# An antibody Fv against a Leptospira helix-turn-helix protein

The starting design is an antibody Fv that lays its heavy-chain loops across an acidic face of the target, a DNA-binding helix-turn-helix protein from Leptospira. Every structure and binding effect here is computed, not measured.

Target: MDITALEKKLVHIIKEERIYLDEDIRLPDVSEELGISVHQLSFFLNNHLGMNFNNYINRFRVEEAKSMLINDPSRSVVSVGIAVGFNSNSSFYKAFLKETGMSPKQFRETQTKVIHFQSSPSPTTDVPSETKLSL

Starting design: VH: EVQLVQSGAEVKKPGESLKISCKGSGYTSRFFFIGWVRQMPGEGLEWLGIIRHPSSRTKYSPSFQGQVTISVDKSINTAYLHWSSLKASDTAMYFCARRDIGRPPGGESTSGFDPWGQGTLVTVSS VL: EIQMTQSPSTLSASVGDRVTITCRASQSVNLFLAWYQQKPGKAPKLLIYKTSNLASGVPSRFSASGSGTEFTLTISGLQPDDFATYYCQQSQNGTYAFGQGTKVEIK

This is the structural model for those sequences.
């Protein structure tokens, strides 16, 4: 079987309907849609992608959580984790740390500083006369 | 618009078999649950079980496991609740309901059942 | 299986009252808790999902909160249309147990 084609089809199925939002999604639910056995899908994930099904699904959940943390800054971290399909706050924190290297709260704080920085007015005139001499 | 239309009321005798249906239309996604819920006369709601689409993976409430069978005919978007041998205590209103798994970009999963069918009244009497 | 217990079983209130219904779970359901309204002879209607989010078209006088094992539904400024039975439902770990219901009677 073409490994690249299988991965592309898998990503398409998962992302098209955001099935990772289902907190109880399991291998048979996905393998059925792919038209392959549970064993074939498990083998592909472990041997070609190097991860189990839960970790694979959690990558998509974390990616959506990043966007949600930034786009809805008043929303609690716990609510974000549940909204993207995690069963518990602890599983959300663990997966988020694994994928990004930081906690959801740290991520939001870092990105909030970037957003404020990027939203500064664009300069439309020359540098003020008090600027240091360029080298 | 997503709609669930259930089969009509049934009057049966103890020991007879019965299969009631829940036909869906207006679906915008291929991944969803159909749940079955019982309401005995004058009583509350009790979940019987769910079936996932497209995998047909089922899960039953422990109280009802072995008493009913949930199935789906994917070709006609119809879920079924089946008794092999009805009892008088099966007299109740039966609802089906749909839970979406995912949503189009920009929406959230509710993790709740919406919409519901109109209900099927099953009367089992001697 | 997770047991869901509502209180009170029945309450009477006047139009304009603030009404609170409690739902308790036998073990943590995190935030996987929904509320439904059911009027006589009708199918249930989703009101609240994931603890505190209003479903589409639900009036803002409905609100809900909680976490873990204790949850509340509040109706601020009870209206005649709010005469109904209310059910909580947990959806933790692929199970869907309902509370036994709370009948709200308007006097």
């Amino acid at each position: 079987m073409d490994i690249t084609a299988l991965e592309k089809k898998l990503v398409h199925i998962i992302k098209e309907e955001r099935i990772y939002l289902d907190e109880d999604i399991r291998l048979p639910d996905v393998s059925e849609e792919l038209g392959i056995s549970v064993h074939q899908l498990s083998f592909f994930l472990n041997n070609h992608l190097g991860m189990n099904f839960n970790n694979y699904i959690n990558r998509f959940r974390v990616e959506e959580a990043k966007s949600m943390l930034i786009n809805d800054p008043s929303r609690s971290v716990v609510s974000v984790g549940i909204a993207v399909g995690f069963n518990s706050n602890s599983s959300f924190y663990k997966a988020f740390l694994k994928e990004t290297g930081m906690s959801p709260k740290q991520f939001r704080e870092t990105q909030t500083k970037v957003i404020h920085f990027q939203s500064s007015p664009s300069p439309t005139t020359d540098v003020p006369s008090e600027t240091k001499l360029s080298l | 618009e997503v709609q669930l239309v259930q089969s009509g009321a049934e009057v049966k005798k103890p020991g007879e078999s019965l299969k009631i249906s829940c036909k869906g239309s207006g679906y915008t996604s291929r991944f969803f649950f159909i749940g079955w819920v019982r309401q005995m006369p004058g009583e509350g709601l009790e979940w019987l079980g769910i079936i996932r689409h497209p995998s047909s993976r089922t899960k039953y409430s422990p109280s009802f496991q072995g008493q009913v069978t949930i199935s789906v005919d994917k070709s006609i978007n119809t879920a079924y609740l089946h008794w092999s041998s009805l009892k008088a205590s099966d007299t109740a209103m039966y609802f089906c309901a749909r839970r979406d798994i995912g949503r189009p970009p920009g929406g959230e999963s509710t993790s709740g059942f919406d919409p519901w069918g109109q209900g099927t009244l099953v009367t089992v009497s001697s | 299986e997770i047991q869901m217990t509502q209180s009170p079983s029945t309450l009477s209130a006047s139009v304009g009252d603030r009404v609170t219904i409690t739902c308790r779970a036998s073990q943590s359901v995190n935030l996987f808790l929904a509320w439904y309204q059911q009027k006589p002879g009708k199918a249930p209607k989703l009101l609240i999902y994931k603890t505190s989010n209003l479903a589409s078209g639900v009036p803002s006088r409905f609100s809900a909160s909680g976490s873990g094992t204790e949850f509340t539904l509040t109706i601020s400024g009870l209206q005649p249309d709010d005469f109904a039975t209310y059910y909580c439902q947990q959806s933790q770990n692929g199970t869907y147990a309902f509370g036994q219901g709370t009948k709200v009677e308007i006097k």

H: and L: mark the binder's heavy and light chains, and unprefixed residues belong to the target. Numbering is sequential along each chain and follows no antibody scheme.

H:Arg30 forms salt bridges with Glu16, Glu17 and Glu33, while H:Arg52, H:Arg57 and H:Arg99 between them engage Asp22, Glu23, Asp24 and Asp29. Amid these charges, H:Phe31 rests against Ile13 and Ile19. The light chain covers a more hydrophobic patch, with L:Leu31 on Val78 and Ile82, and L:Phe32 alongside.

## Round 1: H:Ile101 and L:Gly94

Carrying valine in place of H:Ile101 in CDR-H3 and glutamate in place of L:Gly94 in CDR-L3, the modeled complex appears more stable than the starting one. This variant becomes the baseline.

Valine keeps the isoleucine's contacts with Ile19 and Asp22. Where glycine only grazed Asp24, glutamate lies against it, makes a backbone hydrogen bond to it and forms a salt bridge with Arg26. That charge pair is a plausible source of the gain, but neither replacement is tried alone.

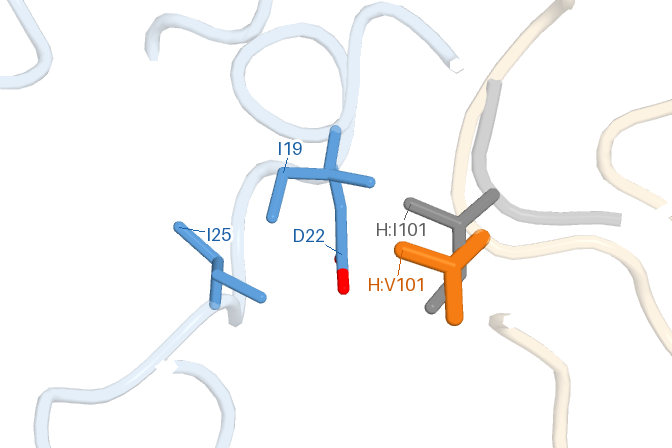
Valine in place of H:Ile101 near Ile19, Asp22 and Ile25, with the old side chain gray, the new one orange and target residues blue. Dashes in these pictures mark polar contacts in a single prediction; the text goes by what most predictions agree on, which may be fewer bonds.

## Round 2: H:Arg52

When glutamine in place of H:Arg52 in CDR-H2 is modeled, the complex is stabilized, and the replacement is kept.

The arginine had salt bridges to Asp22 and Asp29, whereas glutamine simply leans on Asp29. Nearby, H:Phe31 gains contact with Ile25 and Asp29, and H:Ser55 with Pro28. The smaller side chain may let its neighbors settle closer, outweighing the lost charge pairing.

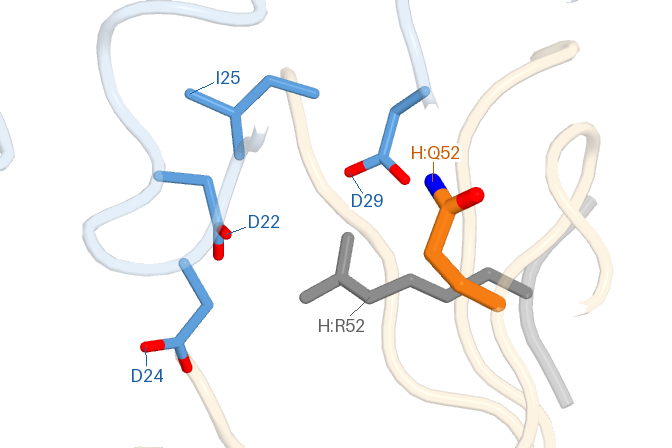
Glutamine in place of H:Arg52, with Asp22, Asp24, Ile25 and Asp29.

## Round 3: L:Phe32

In CDR-L1, tyrosine in place of L:Phe32 weakens predicted binding, so the baseline stands.

Either ring sits against Glu23, Ile82 and Asn87, and tyrosine adds a hydrogen bond to the Phe86 backbone. The contacts do not explain the loss, though stripping water from the hydroxyl may cost more than that bond returns.

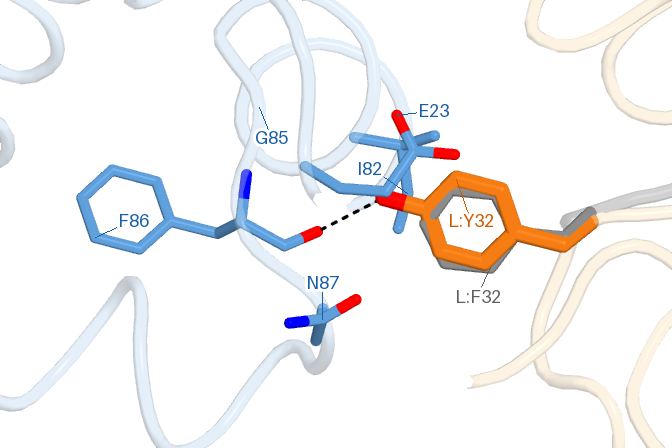
Tyrosine in place of L:Phe32, with Glu23, Ile82, Phe86 and Asn87.

## Round 4: H:Glu108 and L:Asn93

Set against the baseline, the variant with methionine in place of H:Glu108 in CDR-H3 and tyrosine in place of L:Asn93 in CDR-L3 has far inferior predicted binding. Both are dropped.

Methionine touches Ala83 but gives up the glutamate's salt bridge with Arg75. The asparagine only brushed Asp24 and Asn87, and tyrosine finds no lasting partner. Elsewhere, H:Arg57 loses its hydrogen bond to the Asp24 backbone. The broken salt bridge is a reasonable suspect, but the bulky tyrosine could also be responsible.

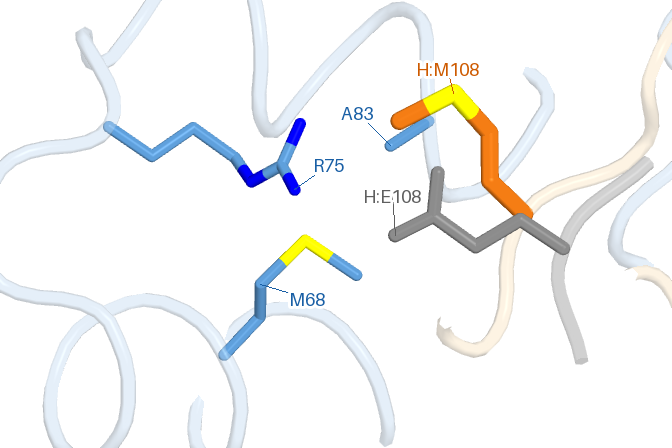
Methionine in place of H:Glu108, with Met68, Arg75 and Ala83.

## Round 5: H:Arg103

Modeling glycine in place of H:Arg103 in CDR-H3 suggests essentially unchanged binding, and the baseline keeps its arginine.

The backbone hydrogen bond to Arg18 survives, while the main-chain bond with Glu17 goes, as does the salt bridge from H:Arg99 to Glu23. The arginine was interacting through its backbone, which may be why its side chain is dispensable.

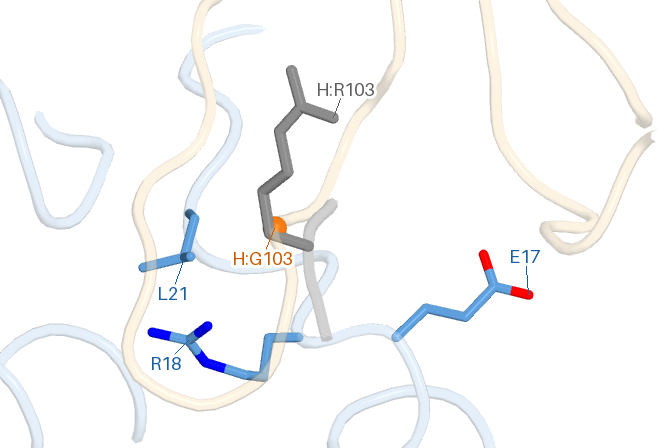
Glycine in place of H:Arg103, with Glu17, Arg18 and Leu21.

## Round 6: H:Arg57 and L:Phe32

With tyrosine in place of H:Arg57 in CDR-H2 and glutamine in place of L:Phe32, the computed complex appears much less stable than the baseline. Neither is kept.

Tyrosine stays against Arg26 and removes the like-charge encounter there, but forfeits the salt bridge with Asp29 and the hydrogen bond to the Asp24 backbone. Glutamine gains a hydrogen bond to Glu23 and loses the ring's contact with Ile82. Losing either the charged anchor or the hydrophobic cover could account for the drop.

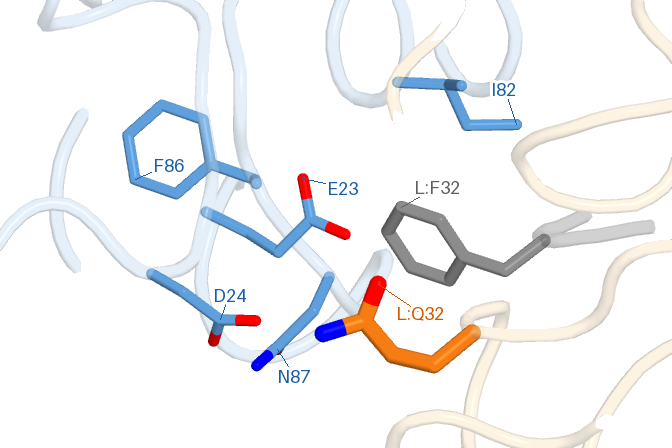
Glutamine in place of L:Phe32, with Glu23, Ile82 and Asn87.

## Round 7: H:Ser29 and H:Gly107

When histidine in place of H:Ser29 in CDR-H1 and tryptophan in place of H:Gly107 in CDR-H3 are modeled, stability is about the same. The baseline stays.

Histidine rests on Glu17, which serine scarcely reached. Tryptophan makes only the backbone hydrogen bond to Arg18 that glycine already made, so its large ring seems to find nothing useful to cover.

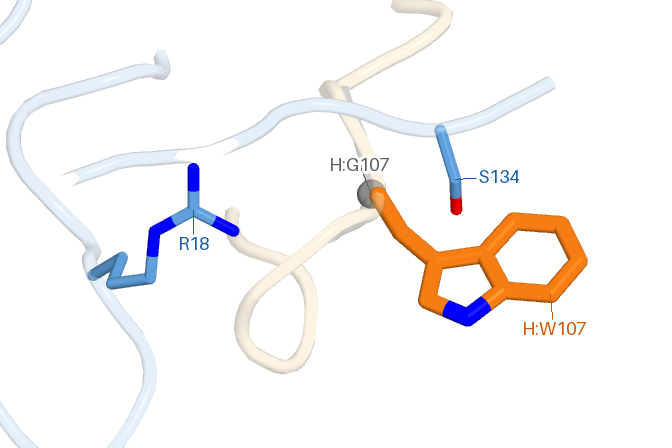
Tryptophan in place of H:Gly107, with Arg18 and Ser134.

## Round 8: H:Arg103

In CDR-H3, lysine in place of H:Arg103 leaves predicted binding much as it is, and is not adopted.

Lysine preserves the positive charge and the backbone hydrogen bonds with Glu17 and Arg18. Together with the glycine result, this suggests that side-chain identity matters little here.

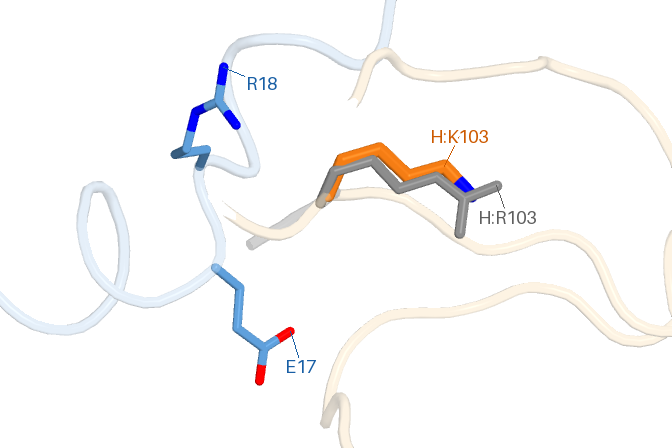
Lysine in place of H:Arg103, with Glu17 and Arg18.

## Round 9: H:Arg30

The variant with tyrosine in place of H:Arg30 in CDR-H1 is compared with the baseline, and its computed binding is inferior. It is set aside.

Tyrosine keeps the backbone hydrogen bond to Glu17 and hydrogen-bonds to Glu33, but the salt bridges with Glu16, Glu17 and Glu33 disappear. H:Phe31 also comes away from Ile25, and H:Pro54 from Glu33. The cost may reflect lost charge, disturbed neighbors or both.

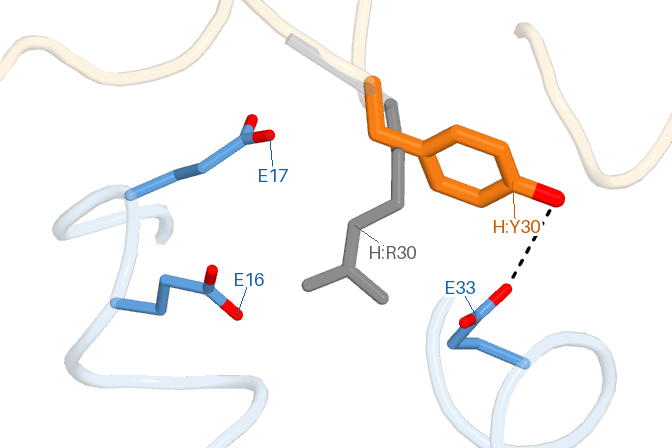
Tyrosine in place of H:Arg30, with Glu16, Glu17 and Glu33.

## Round 10: H:Arg30 and H:Val101

Calculations on valine in place of H:Arg30 and histidine in place of H:Val101 suggest roughly unchanged binding. Neither is carried forward.

Valine retains only packing against Glu33, and histidine stays on Asp22 while trading Ile19 for Ile25. The salt bridges of H:Arg30 are thus not indispensable in every setting. Histidine may compensate, or a small valine may fit more easily than tyrosine did.

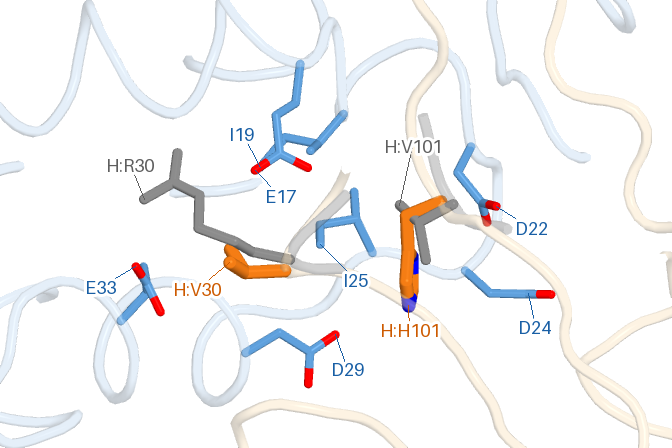
Histidine in place of H:Val101 and valine in place of H:Arg30, with Glu17, Ile19, Asp22, Ile25 and Glu33.

## Round 11: H:Arg30 and H:Gln52

Carrying glycine in place of H:Arg30 and arginine in place of H:Gln52, the modeled complex appears less stable than the baseline, which is retained.

Glycine loses the salt bridges and hardly reaches Glu17. The restored arginine pairs with Asp22 and Asp29, but H:Phe31 lets go of Ile25 and Asp29. That mirrors round 2 and fits the idea that arginine here hinders the ring, although glycine may share the blame.

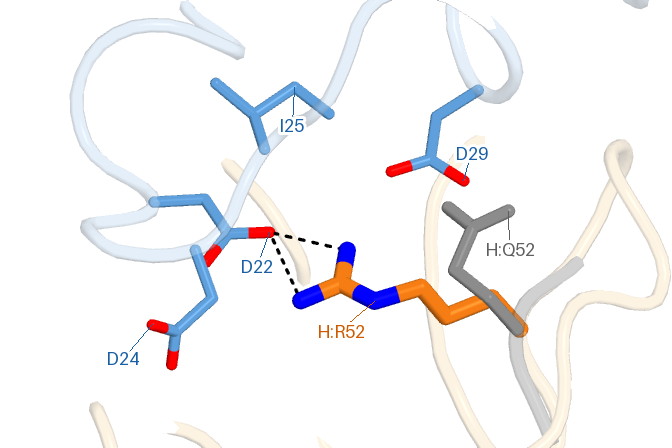
Arginine in place of H:Gln52, with Asp22, Asp24, Ile25 and Asp29.

## Round 12: H:Phe33 and H:Arg103

When tyrosine in place of H:Phe33 in CDR-H1 is modeled together with lysine in place of H:Arg103, the complex is stabilized. Both enter the baseline.

Phenylalanine only skimmed Asp22 and Asp24. Tyrosine sits against Asp22 and hydrogen-bonds to it and to the Asp24 backbone. Lysine exchanges the arginine's backbone bonds for a hydrogen bond to the Glu16 backbone and contact with Glu16 and Glu17. Since lysine alone made no clear difference in round 8, tyrosine probably drives the gain, though the lysine's new arrangement may contribute.

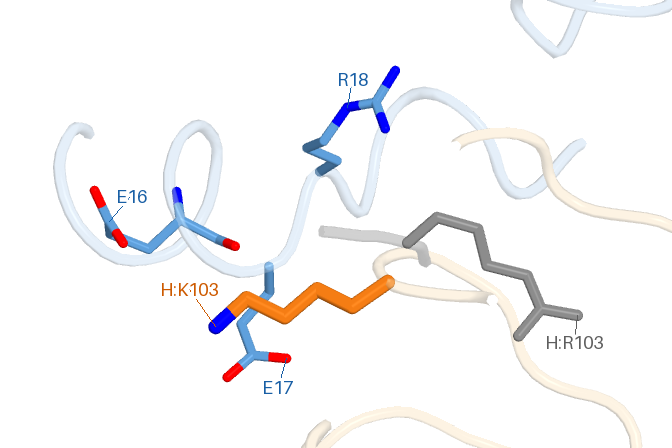
Lysine in place of H:Arg103, with Glu16, Glu17 and Arg18.

## Round 13: H:Ser55 and H:Arg57

In CDR-H2, arginine in place of H:Ser55 with glycine in place of H:Arg57 weakens predicted binding, and the pair is discarded.

The new arginine takes over the salt bridge with Asp29, to which serine had hydrogen-bonded, and likewise sits near the positive Arg26. Glycine makes no persistent contact, and the Asp24 backbone loses its hydrogen bonds from both H:Arg57 and H:Tyr33. Moving the charge along the loop apparently cannot reproduce that network.

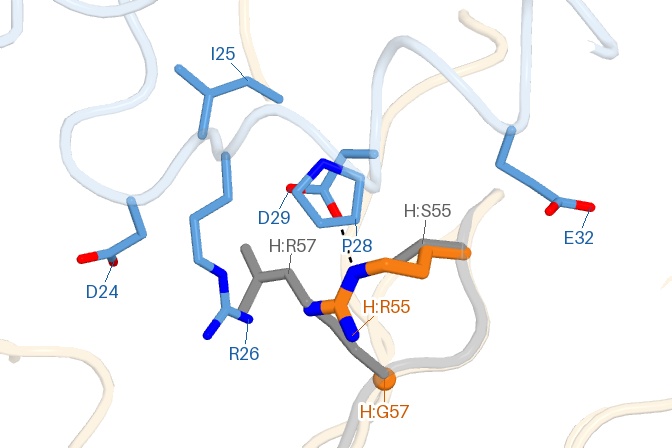
Arginine in place of H:Ser55 and glycine in place of H:Arg57, with Asp24, Arg26, Pro28 and Asp29.

## Round 14: H:Arg30 and H:Ser55

Set against the baseline, the variant with lysine in place of H:Arg30 and leucine in place of H:Ser55 is far inferior in predicted binding. It is not kept.

Lysine preserves the backbone bond to Glu17 and the salt bridge with Glu33. Leucine loses the serine's hydrogen bond and spreads across Asp29, Glu32 and Glu33. Meanwhile H:Phe31 leaves Ile25 and Asp29, and H:Tyr33 loses its bond to Asp24. A hydrophobic group among carboxylates is a plausible cause, but its effect cannot be separated from the lysine's.

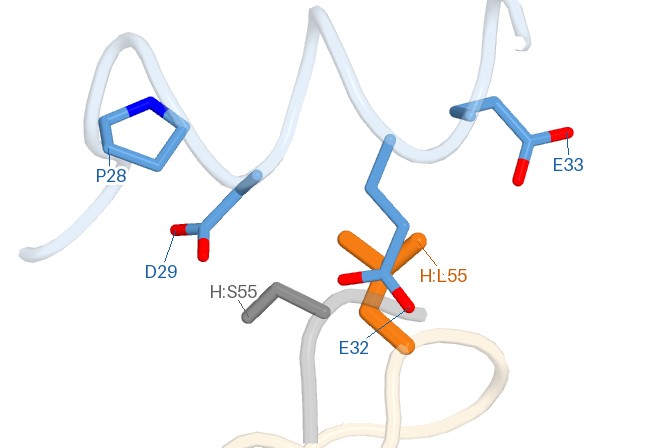
Leucine in place of H:Ser55, with Pro28, Asp29, Glu32 and Glu33.

## The final design and what the target wants

The best design comes from round 12 and is predicted to bind far better than the start. It carries H:Tyr33, H:Gln52, H:Val101, H:Lys103 and L:Glu94.

Final design: VH: EVQLVQSGAEVKKPGESLKISCKGSGYTSRFFYIGWVRQMPGEGLEWLGIIQHPSSRTKYSPSFQGQVTISVDKSINTAYLHWSSLKASDTAMYFCARRDVGKPPGGESTSGFDPWGQGTLVTVSS VL: EIQMTQSPSTLSASVGDRVTITCRASQSVNLFLAWYQQKPGKAPKLLIYKTSNLASGVPSRFSASGSGTEFTLTISGLQPDDFATYYCQQSQNETYAFGQGTKVEIK

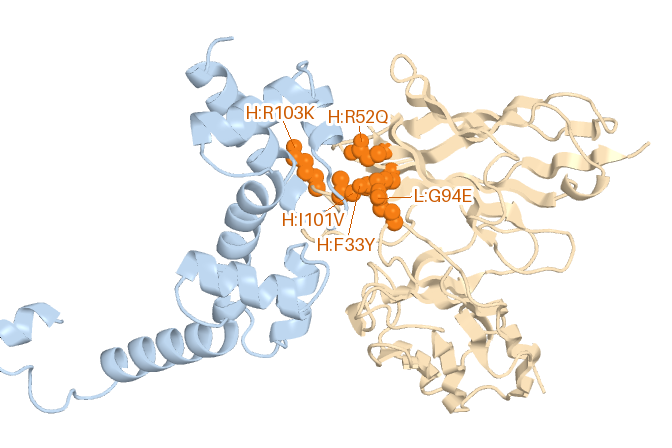
The whole final complex, with the target pale blue, the binder pale orange and side chains that differ from the start as orange spheres.

The predictions favor a heavy chain that seats H:Phe31 against Ile13, Ile19, Ile25 and Val30 and surrounds it with well-placed polar groups. The clearest preferences are glutamine over arginine at H:52 and a hydrogen-bonding tyrosine at H:33. On the light chain, they favor a nonpolar phenylalanine at L:32, over Ile82. Arginine is a sound choice at H:30, although valine is tolerated alongside H:His101.

Paired replacements give more tentative support to a small polar residue at H:55, arginine at H:57, and glutamates at H:108 and L:94 facing Arg75 and Arg26. H:103 appears permissive, as do H:29 and H:107 when changed together.

The predictions argue against tyrosine at H:30 or L:32 and, less certainly, against bulk at H:55. Acidic as this surface is, they do not reward every salt bridge, and a charged side chain seems most useful when it leaves the neighboring aromatic rings well seated.